# Substitutions in a minibinder against a gamma-butyrobetaine hydroxylase-like domain

The target was the gamma-butyrobetaine hydroxylase-like N-terminal domain-containing protein from Leptospiraceae.

Target sequence: MAQLSLKATTPDQIDFDENHLKITWKDGVISIFDLLDLRKRCPCVVCKGGHGGKIGTTTGAIQSIRLYSVNKVGRYAINLIWSDNHQTGIYSYDSLRMFADGLGGELS

Starting binder sequence: DSLLDVFRRELRYFIENMPHSVLLNFPHEFLRGNIYHPEAERMLRVLEREVESSPRVSPIMKEYIREFIRDIRRERN

Computed backbone of the complex, before any changes:
Amino acid sequence: MAQLSLKATTPDQIDFDENHLKITWKDGVISIFDLLDLRKRCPCVVCKGGHGGKIGTTTGAIQSIRLYSVNKVGRYAINLIWSDNHQTGIYSYDSLRMFADGLGGELS
Amino acid sequence: DSLLDVFRRELRYFIENMPHSVLLNFPHEFLRGNIYHPEAERMLRVLEREVESSPRVSPIMKEYIREFIRDIRRERN
Repeated sequence: MAQLSLKATTPDQIDFDENHLKITWKDGVISIFDLLDLRKRCPCVVCKGGHGGKIGTTTGAIQSIRLYSVNKVGRYAINLIWSDNHQTGIYSYDSLRMFADGLGGELS
Repeated sequence: DSLLDVFRRELRYFIENMPHSVLLNFPHEFLRGNIYHPEAERMLRVLEREVESSPRVSPIMKEYIREFIRDIRRERN
């Protein structure tokens, strides 16, 4: 079990530019995510093959992407709205932090 | 099958067979489109019962689902 503290999975600030999402956590760590990588790892039901499809089938051909917006979901996640109009993914802070720290988790 | 029956069946399938990211994402996807459906409160009760009783669901995921349920109930009122 990953042993991340509450502060390590509580964002203090969230920013993005044309290529990266940046999260500053309350433990003082900064995580930087490649936007194309995040789009390809979208955790929504369809992108993870939840209706009998294969994981990554709809995302594997994407060569470039832009992020339109970041929307907070409760106190535990963000929803990302992408330039290909994909908008269903809910990315939890613990899975984002685990991914950033190389600890595995659900974004693979 | 009713919308509630579909929700219950899909939820059980995801708890048993899919990664936790799918378990978090499914209720958001399903219920956000059905927040004012007459069966929505029953769906929330099913979600709560199935998640809380399952040993396959991690404590942190149970906490996220509790927060989601509270948020939907608040929005409906």

All structures and binding effects described here were inferred by computation, and none was observed in an experiment.

## p.Pro27Leu

The first mutant put leucine in place of binder Pro27, a helix 2 residue with no consistent target contact. It was predicted to bind much more tightly and became the parent.

Leu27 made no consistent contact either. Elsewhere, binder Tyr13 and Ile60 picked up target His51 and Thr9, respectively, while binder Ser21, Leu24 and Phe26 each lost some packing. Proline cannot donate a backbone hydrogen bond, so removing it probably steadied this interface helix.

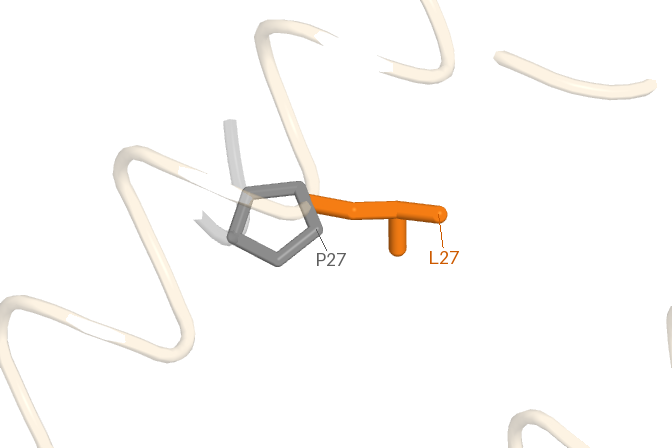
The p.Pro27Leu site, with the old side chain gray and the new one orange; target residues, blue in close-ups, were too distant to draw. In every panel, a dashed line is a polar contact in that particular model; some don't hold up in repeat predictions, and the text doesn't count them.

## p.His28Lys and p.Tyr64Met

Binder His28, in helix 2, hydrogen-bonded to target Tyr76 and lay against that ring and Ile90. Binder Tyr64, in helix 4, contacted target Tyr76, Ser92 and Asp94 and hydrogen-bonded to the Asp94 backbone. Replacing them with lysine and methionine was computed to be strongly unfavorable.

The mutant could not be placed reliably on the target. Losing both rings around target Tyr76 was a plausible cause, but the two effects could not be separated.

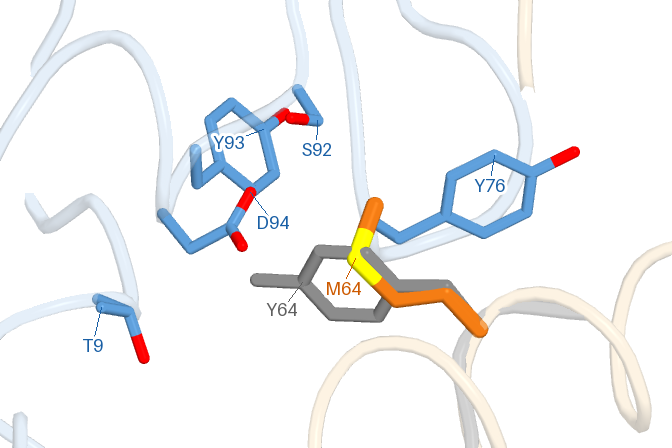
The p.Tyr64Met site, overlaid on the parent's pose, with target Tyr76, Ser92 and Asp94.

## p.His28Gln and p.Glu29Leu

Here binder His28, the partner of target Tyr76 and Ile90, became glutamine. Its neighbor Glu29, which touched target Val45 and hydrogen-bonded to its backbone, became leucine. The pair was predicted to bind much more weakly.

No dependable binding arrangement emerged. Glutamine lacks histidine's ring and leucine's side chain cannot hydrogen-bond, so either substitution could have loosened helix 2's hold.

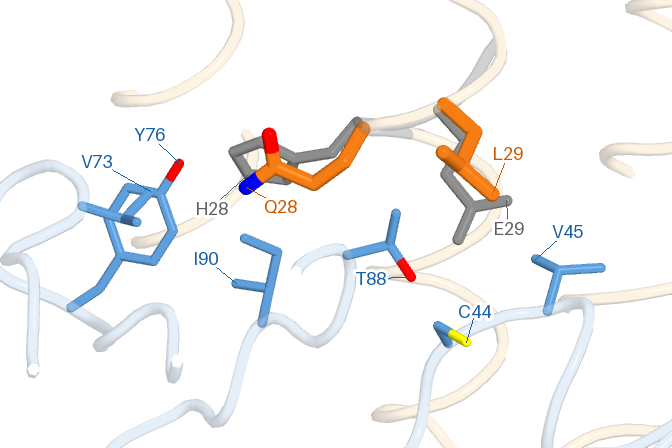
The p.His28Gln and p.Glu29Leu sites, overlaid on the parent's pose, with target Val45, Tyr76 and Ile90.

## p.His20Asn and p.Ser21Ala

At the start of binder helix 2, His20 had no regular target partner, and Ser21 only grazed target Pro43, Ser95 and Leu107. Changing them to asparagine and alanine was computed to be strongly favorable, and both substitutions were carried forward.

Each new residue made a backbone hydrogen bond with target Glu106, and Ala21 also packed against it. This likely secured the end of the helix, though neither substitution could be credited alone.

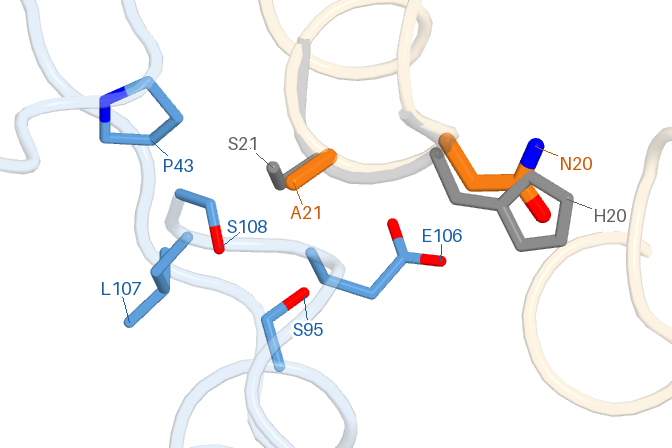
The p.His20Asn and p.Ser21Ala sites with target Pro43, Ser95, Glu106 and Leu107.

## p.Gly33Ala

Binder Gly33, farther along helix 2 and without a lasting target contact, was changed to alanine. Predicted binding was essentially unchanged, so the parent was kept.

Ala33 also stayed out of the interface. Alanine usually suits a helix better than glycine, but no benefit showed here.

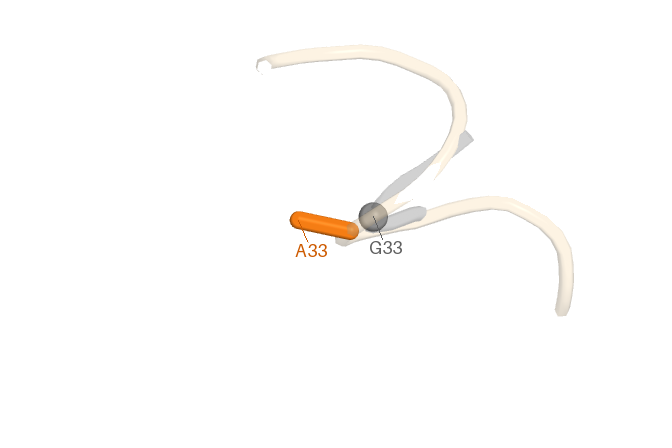
The p.Gly33Ala site, with no target residue near enough to draw.

## p.Glu67Tyr

Binder Glu67, in helix 4, formed a salt bridge with target Arg75, hydrogen-bonded to its backbone and rested against both Arg75 and Tyr76. The tyrosine mutant was predicted to bind more weakly.

Tyr67 kept the packing but neither polar interaction, which suggested that the carboxylate supplied something a larger neutral side chain could not.

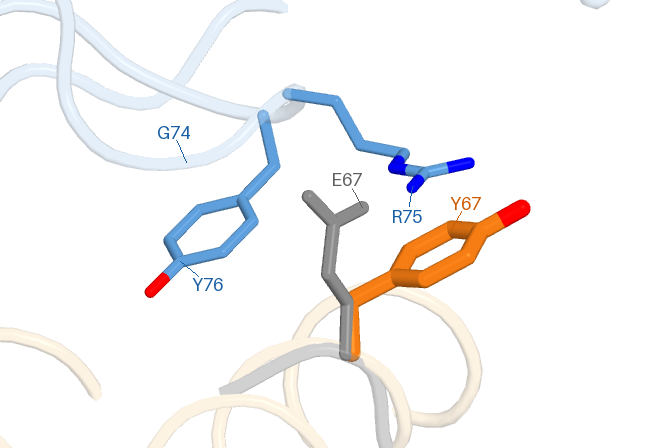
The p.Glu67Tyr site with target Gly74, Arg75 and Tyr76.

## p.His28Phe

This mutant changed binder His28 alone, putting phenylalanine where the imidazole had met target Tyr76 and Ile90. The substitution was computed to be unfavorable.

Phe28 contacted both residues and reached target Val73 too, but could not hydrogen-bond to Tyr76. The extra hydrophobic contact apparently did not repay that loss.

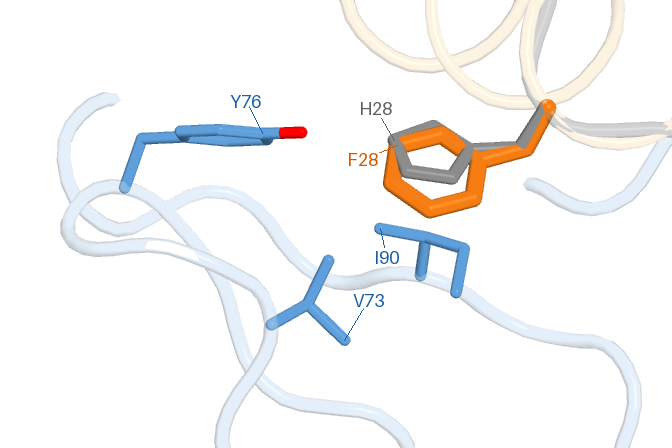
The p.His28Phe site with target Val73, Tyr76 and Ile90.

## p.Asn20Asp

Binder Asn20, which made a backbone hydrogen bond with target Glu106, was exchanged for the similarly shaped aspartate. This mutant was predicted to bind more weakly than the parent.

The hydrogen bond disappeared, and Asp20 placed a negative charge beside the target glutamate. Repulsion was the likely problem, despite a new contact between binder Glu10 and target His51.

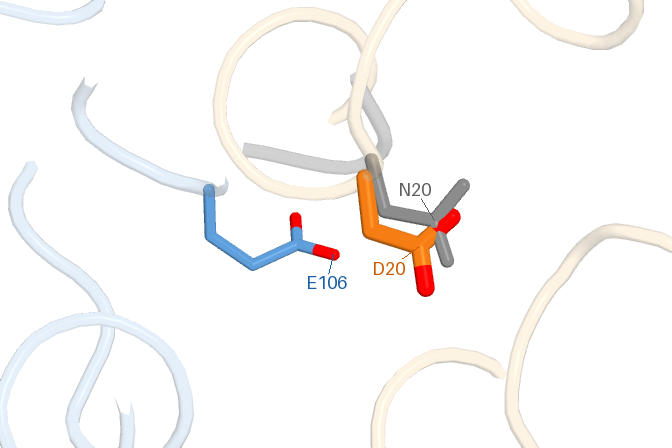
The p.Asn20Asp site with target Glu106.

## p.Leu24Gly and p.Glu29Arg

In binder helix 2, Leu24 leaned on target Tyr76 and Glu29 on target Val45. Substituting glycine and arginine, respectively, was computed to be highly unfavorable.

The modelled complex was too uncertain to read contacts from. Glycine removes a hydrophobic side chain and tends to loosen helices, while arginine reversed a charge, so either or both could have been responsible.

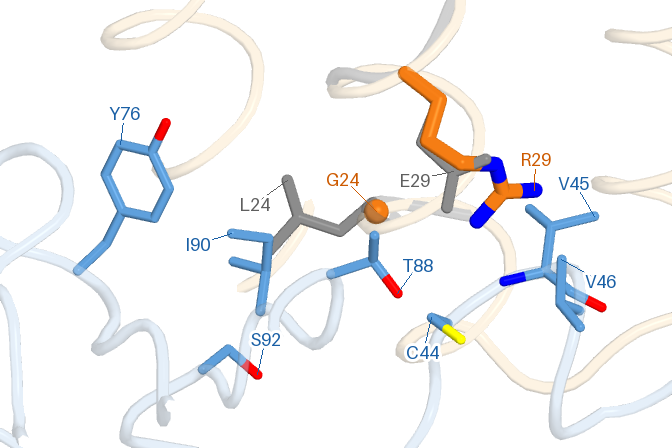
The p.Leu24Gly and p.Glu29Arg sites, overlaid on the parent's pose, with target Val45, Tyr76 and Ile90.

## p.Leu24Phe

Binder Leu24, lying against target Tyr76, was next enlarged to phenylalanine. The resulting design was predicted to bind more weakly.

Phe24 touched target Ile90 as well as Tyr76, and binder Asp71 gained a hydrogen bond to that tyrosine. However, binder His28 lost its hydrogen bond to target Tyr76, and binder Glu67 lost its bond to the target Arg75 backbone. The bulkier ring may have pushed these partners out of alignment.

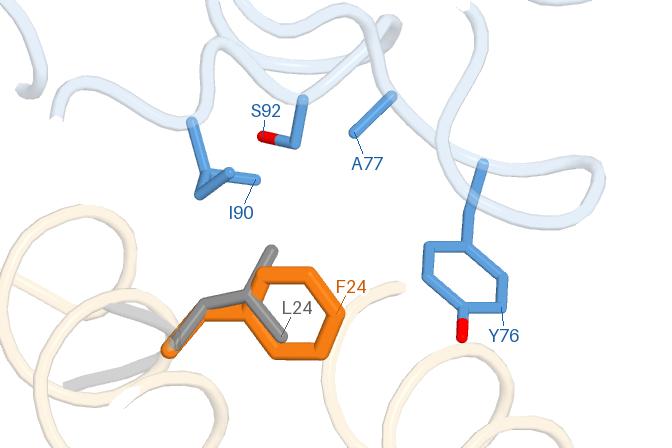
The p.Leu24Phe site with target Tyr76, Ala77, Ile90 and Ser92.

## p.Met61His

Histidine replaced binder Met61, a helix 4 residue in only glancing contact with target Ser92 and Asp94. The change was computed to be strongly unfavorable.

His61 hydrogen-bonded to target Ser92 and packed against Asp94, so the contacts did not explain the result. One possibility was the cost of partly burying a rigid polar ring where a flexible nonpolar chain had been.

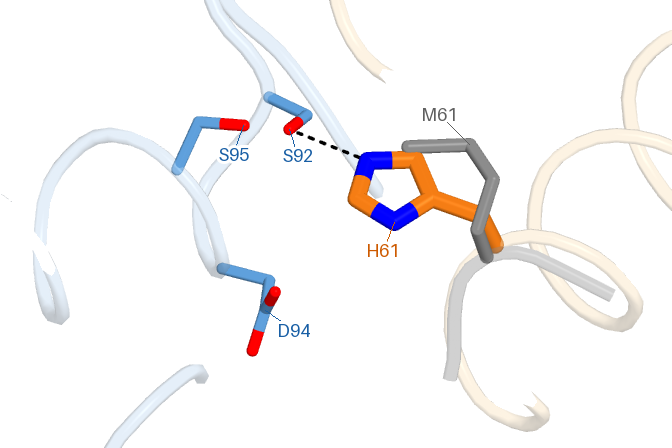
The p.Met61His site with target Ser92, Asp94 and Ser95.

## p.Asn20Arg and p.Glu67Ile

Binder Asn20, with its backbone hydrogen bond to target Glu106, became arginine, while binder Glu67, the charged partner of target Arg75, became isoleucine. This combination was predicted to bind far more weakly.

Arg20 kept the backbone bond and added salt bridges to target Asp94 and Glu106. Ile67 merely lay against target Arg75 and Tyr76. Given p.Glu67Tyr, the missing carboxylate was the likelier cause, although the arginine was never tested alone.

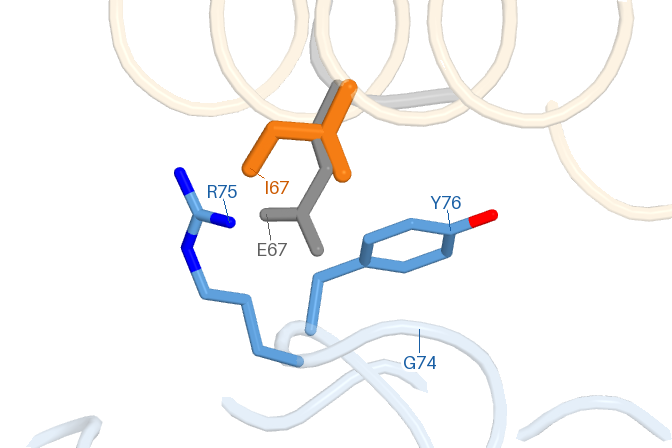
The p.Glu67Ile site with target Gly74, Arg75 and Tyr76.

## p.Tyr13His

Binder Tyr13, in helix 1, sat against target loop residues Gly50 and His51. With histidine there, the mutant was predicted to bind more tightly and became the new parent.

His13 had no persistent target contact, so no new interaction at this position accounted for the gain. The tyrosine may simply have fitted awkwardly against the loop.

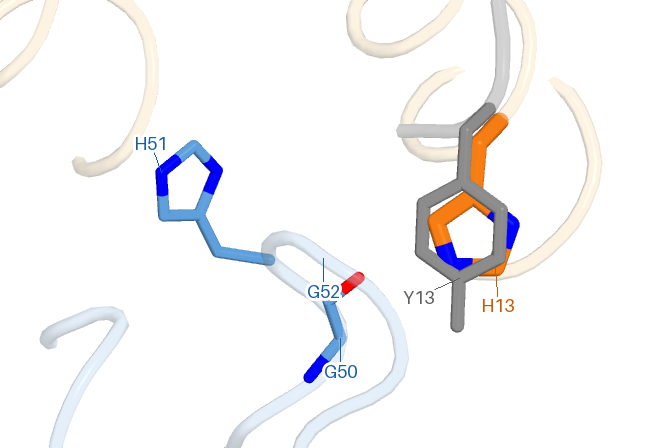
The p.Tyr13His site with target Gly50, His51 and Gly52.

## p.Phe30Arg and p.Asp71Pro

Binder Phe30, in helix 2, had no regular target contact, and binder Asp71, in helix 4, just brushed target Gly74. Their replacement by arginine and proline was computed to be unfavorable.

Neither new residue engaged the target. Binder Glu29 and Phe68 gained packing, but binder Ala21 lost its packing against target Glu106, and binder Glu67 lost its packing and backbone hydrogen bond with target Arg75. Proline may have distorted helix 4, though a contribution from Arg30 could not be excluded.

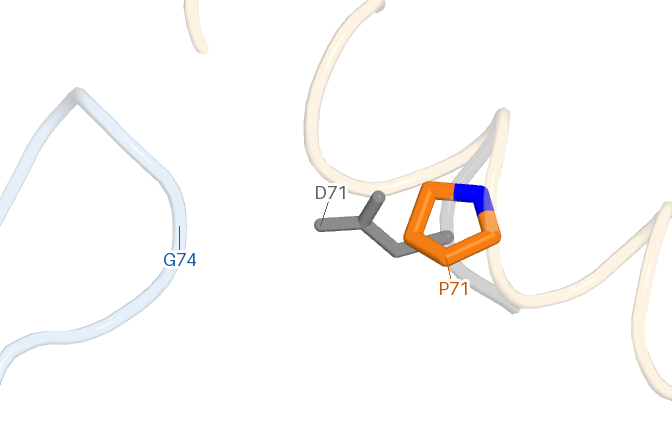
The p.Asp71Pro site with target Gly74.

## p.Glu67Gln

Binder Glu67 still touched target Arg75 and Tyr76, holding the arginine through a salt bridge and a backbone hydrogen bond. The mutant with glutamine, similar in size but neutral, was predicted to bind much more weakly.

Gln67 retained only the contact with target Tyr76. Because the shape hardly changed, this was the clearest sign that the negative charge mattered.

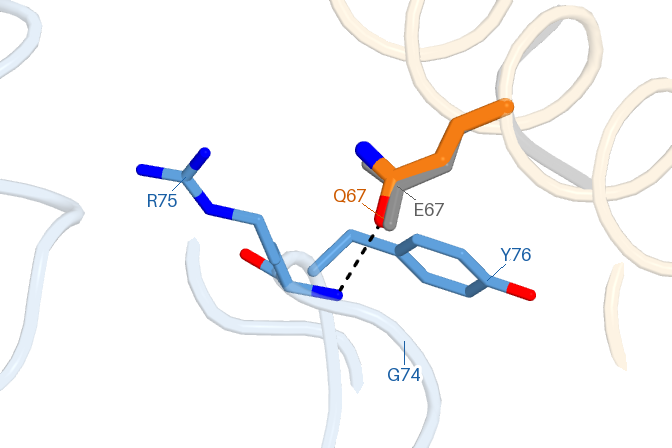
The p.Glu67Gln site with target Gly74, Arg75 and Tyr76.

## p.Asn20Asp in the His13 parent

Aspartate was tried again at binder position 20, where Asn20 now made only marginal contact with target Glu106. In this background the substitution was computed to be strongly unfavorable.

No trustworthy placement of the binder was found. Repulsion from target Glu106 would fit both aspartate mutants, although the larger penalty here went unexplained.

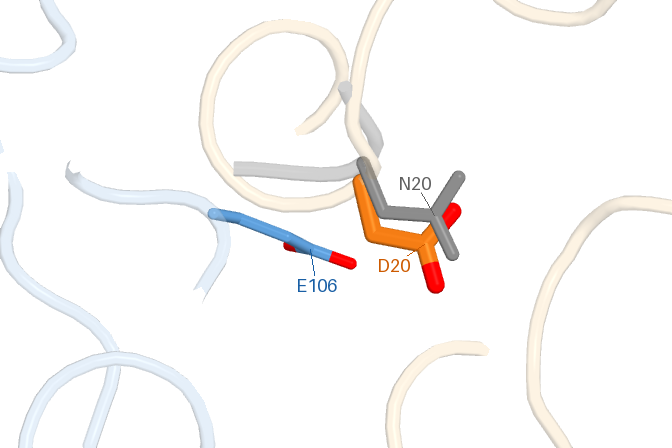
The p.Asn20Asp site beside target Glu106.

## p.Phe14Tyr

Binder Phe14, in helix 1, rested on target Val45. Adding a hydroxyl to make tyrosine was computed to be about neutral, and the parent was retained.

Tyr14 kept that contact and also reached target Gly50. The ring common to both residues probably did the useful work.

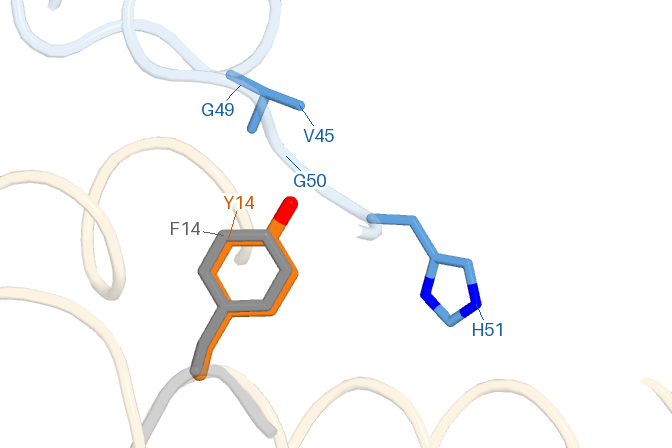
The p.Phe14Tyr site with target Val45, Gly49, Gly50 and His51.

## The final design and what the target wants

The best design carried p.Tyr13His, p.His20Asn, p.Ser21Ala and p.Pro27Leu. It was predicted to bind much more tightly than the starting binder, through a confidently modelled interface.

Final binder sequence: DSLLDVFRRELRHFIENMPNAVLLNFLHEFLRGNIYHPEAERMLRVLEREVESSPRVSPIMKEYIREFIRDIRRERN

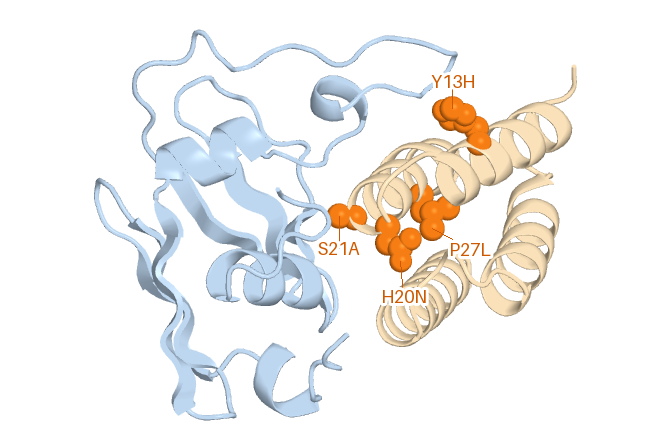
The whole final complex, with the target pale blue, the binder pale orange and side chains that differ from the start as orange spheres.

The modelled interface centered on target Tyr76, surrounded by binder Leu24, His28, Tyr64 and Glu67. Here the predictions favored leucine over a bulkier ring at 24, a ring able to hydrogen-bond at 28, and a carboxylate at 67 to pair with target Arg75. Binder Tyr64 and Asn25 hydrogen-bonded to the target backbone at Asp94 and Ile90, respectively, but the former was changed only in a pair and the latter not at all.

Elsewhere on the binder, the predictions favored leucine over proline at 27, histidine over tyrosine at 13, and asparagine with alanine at 20 and 21, beside target Glu106. Either phenylalanine or tyrosine served at 14, against target Val45.

The predictions argued against aspartate at binder position 20, histidine at 61 and the neutral residues tried at 67. They also favored preserving the hydrogen bonds to target Tyr76 and Arg75 over trading them for extra hydrophobic contact.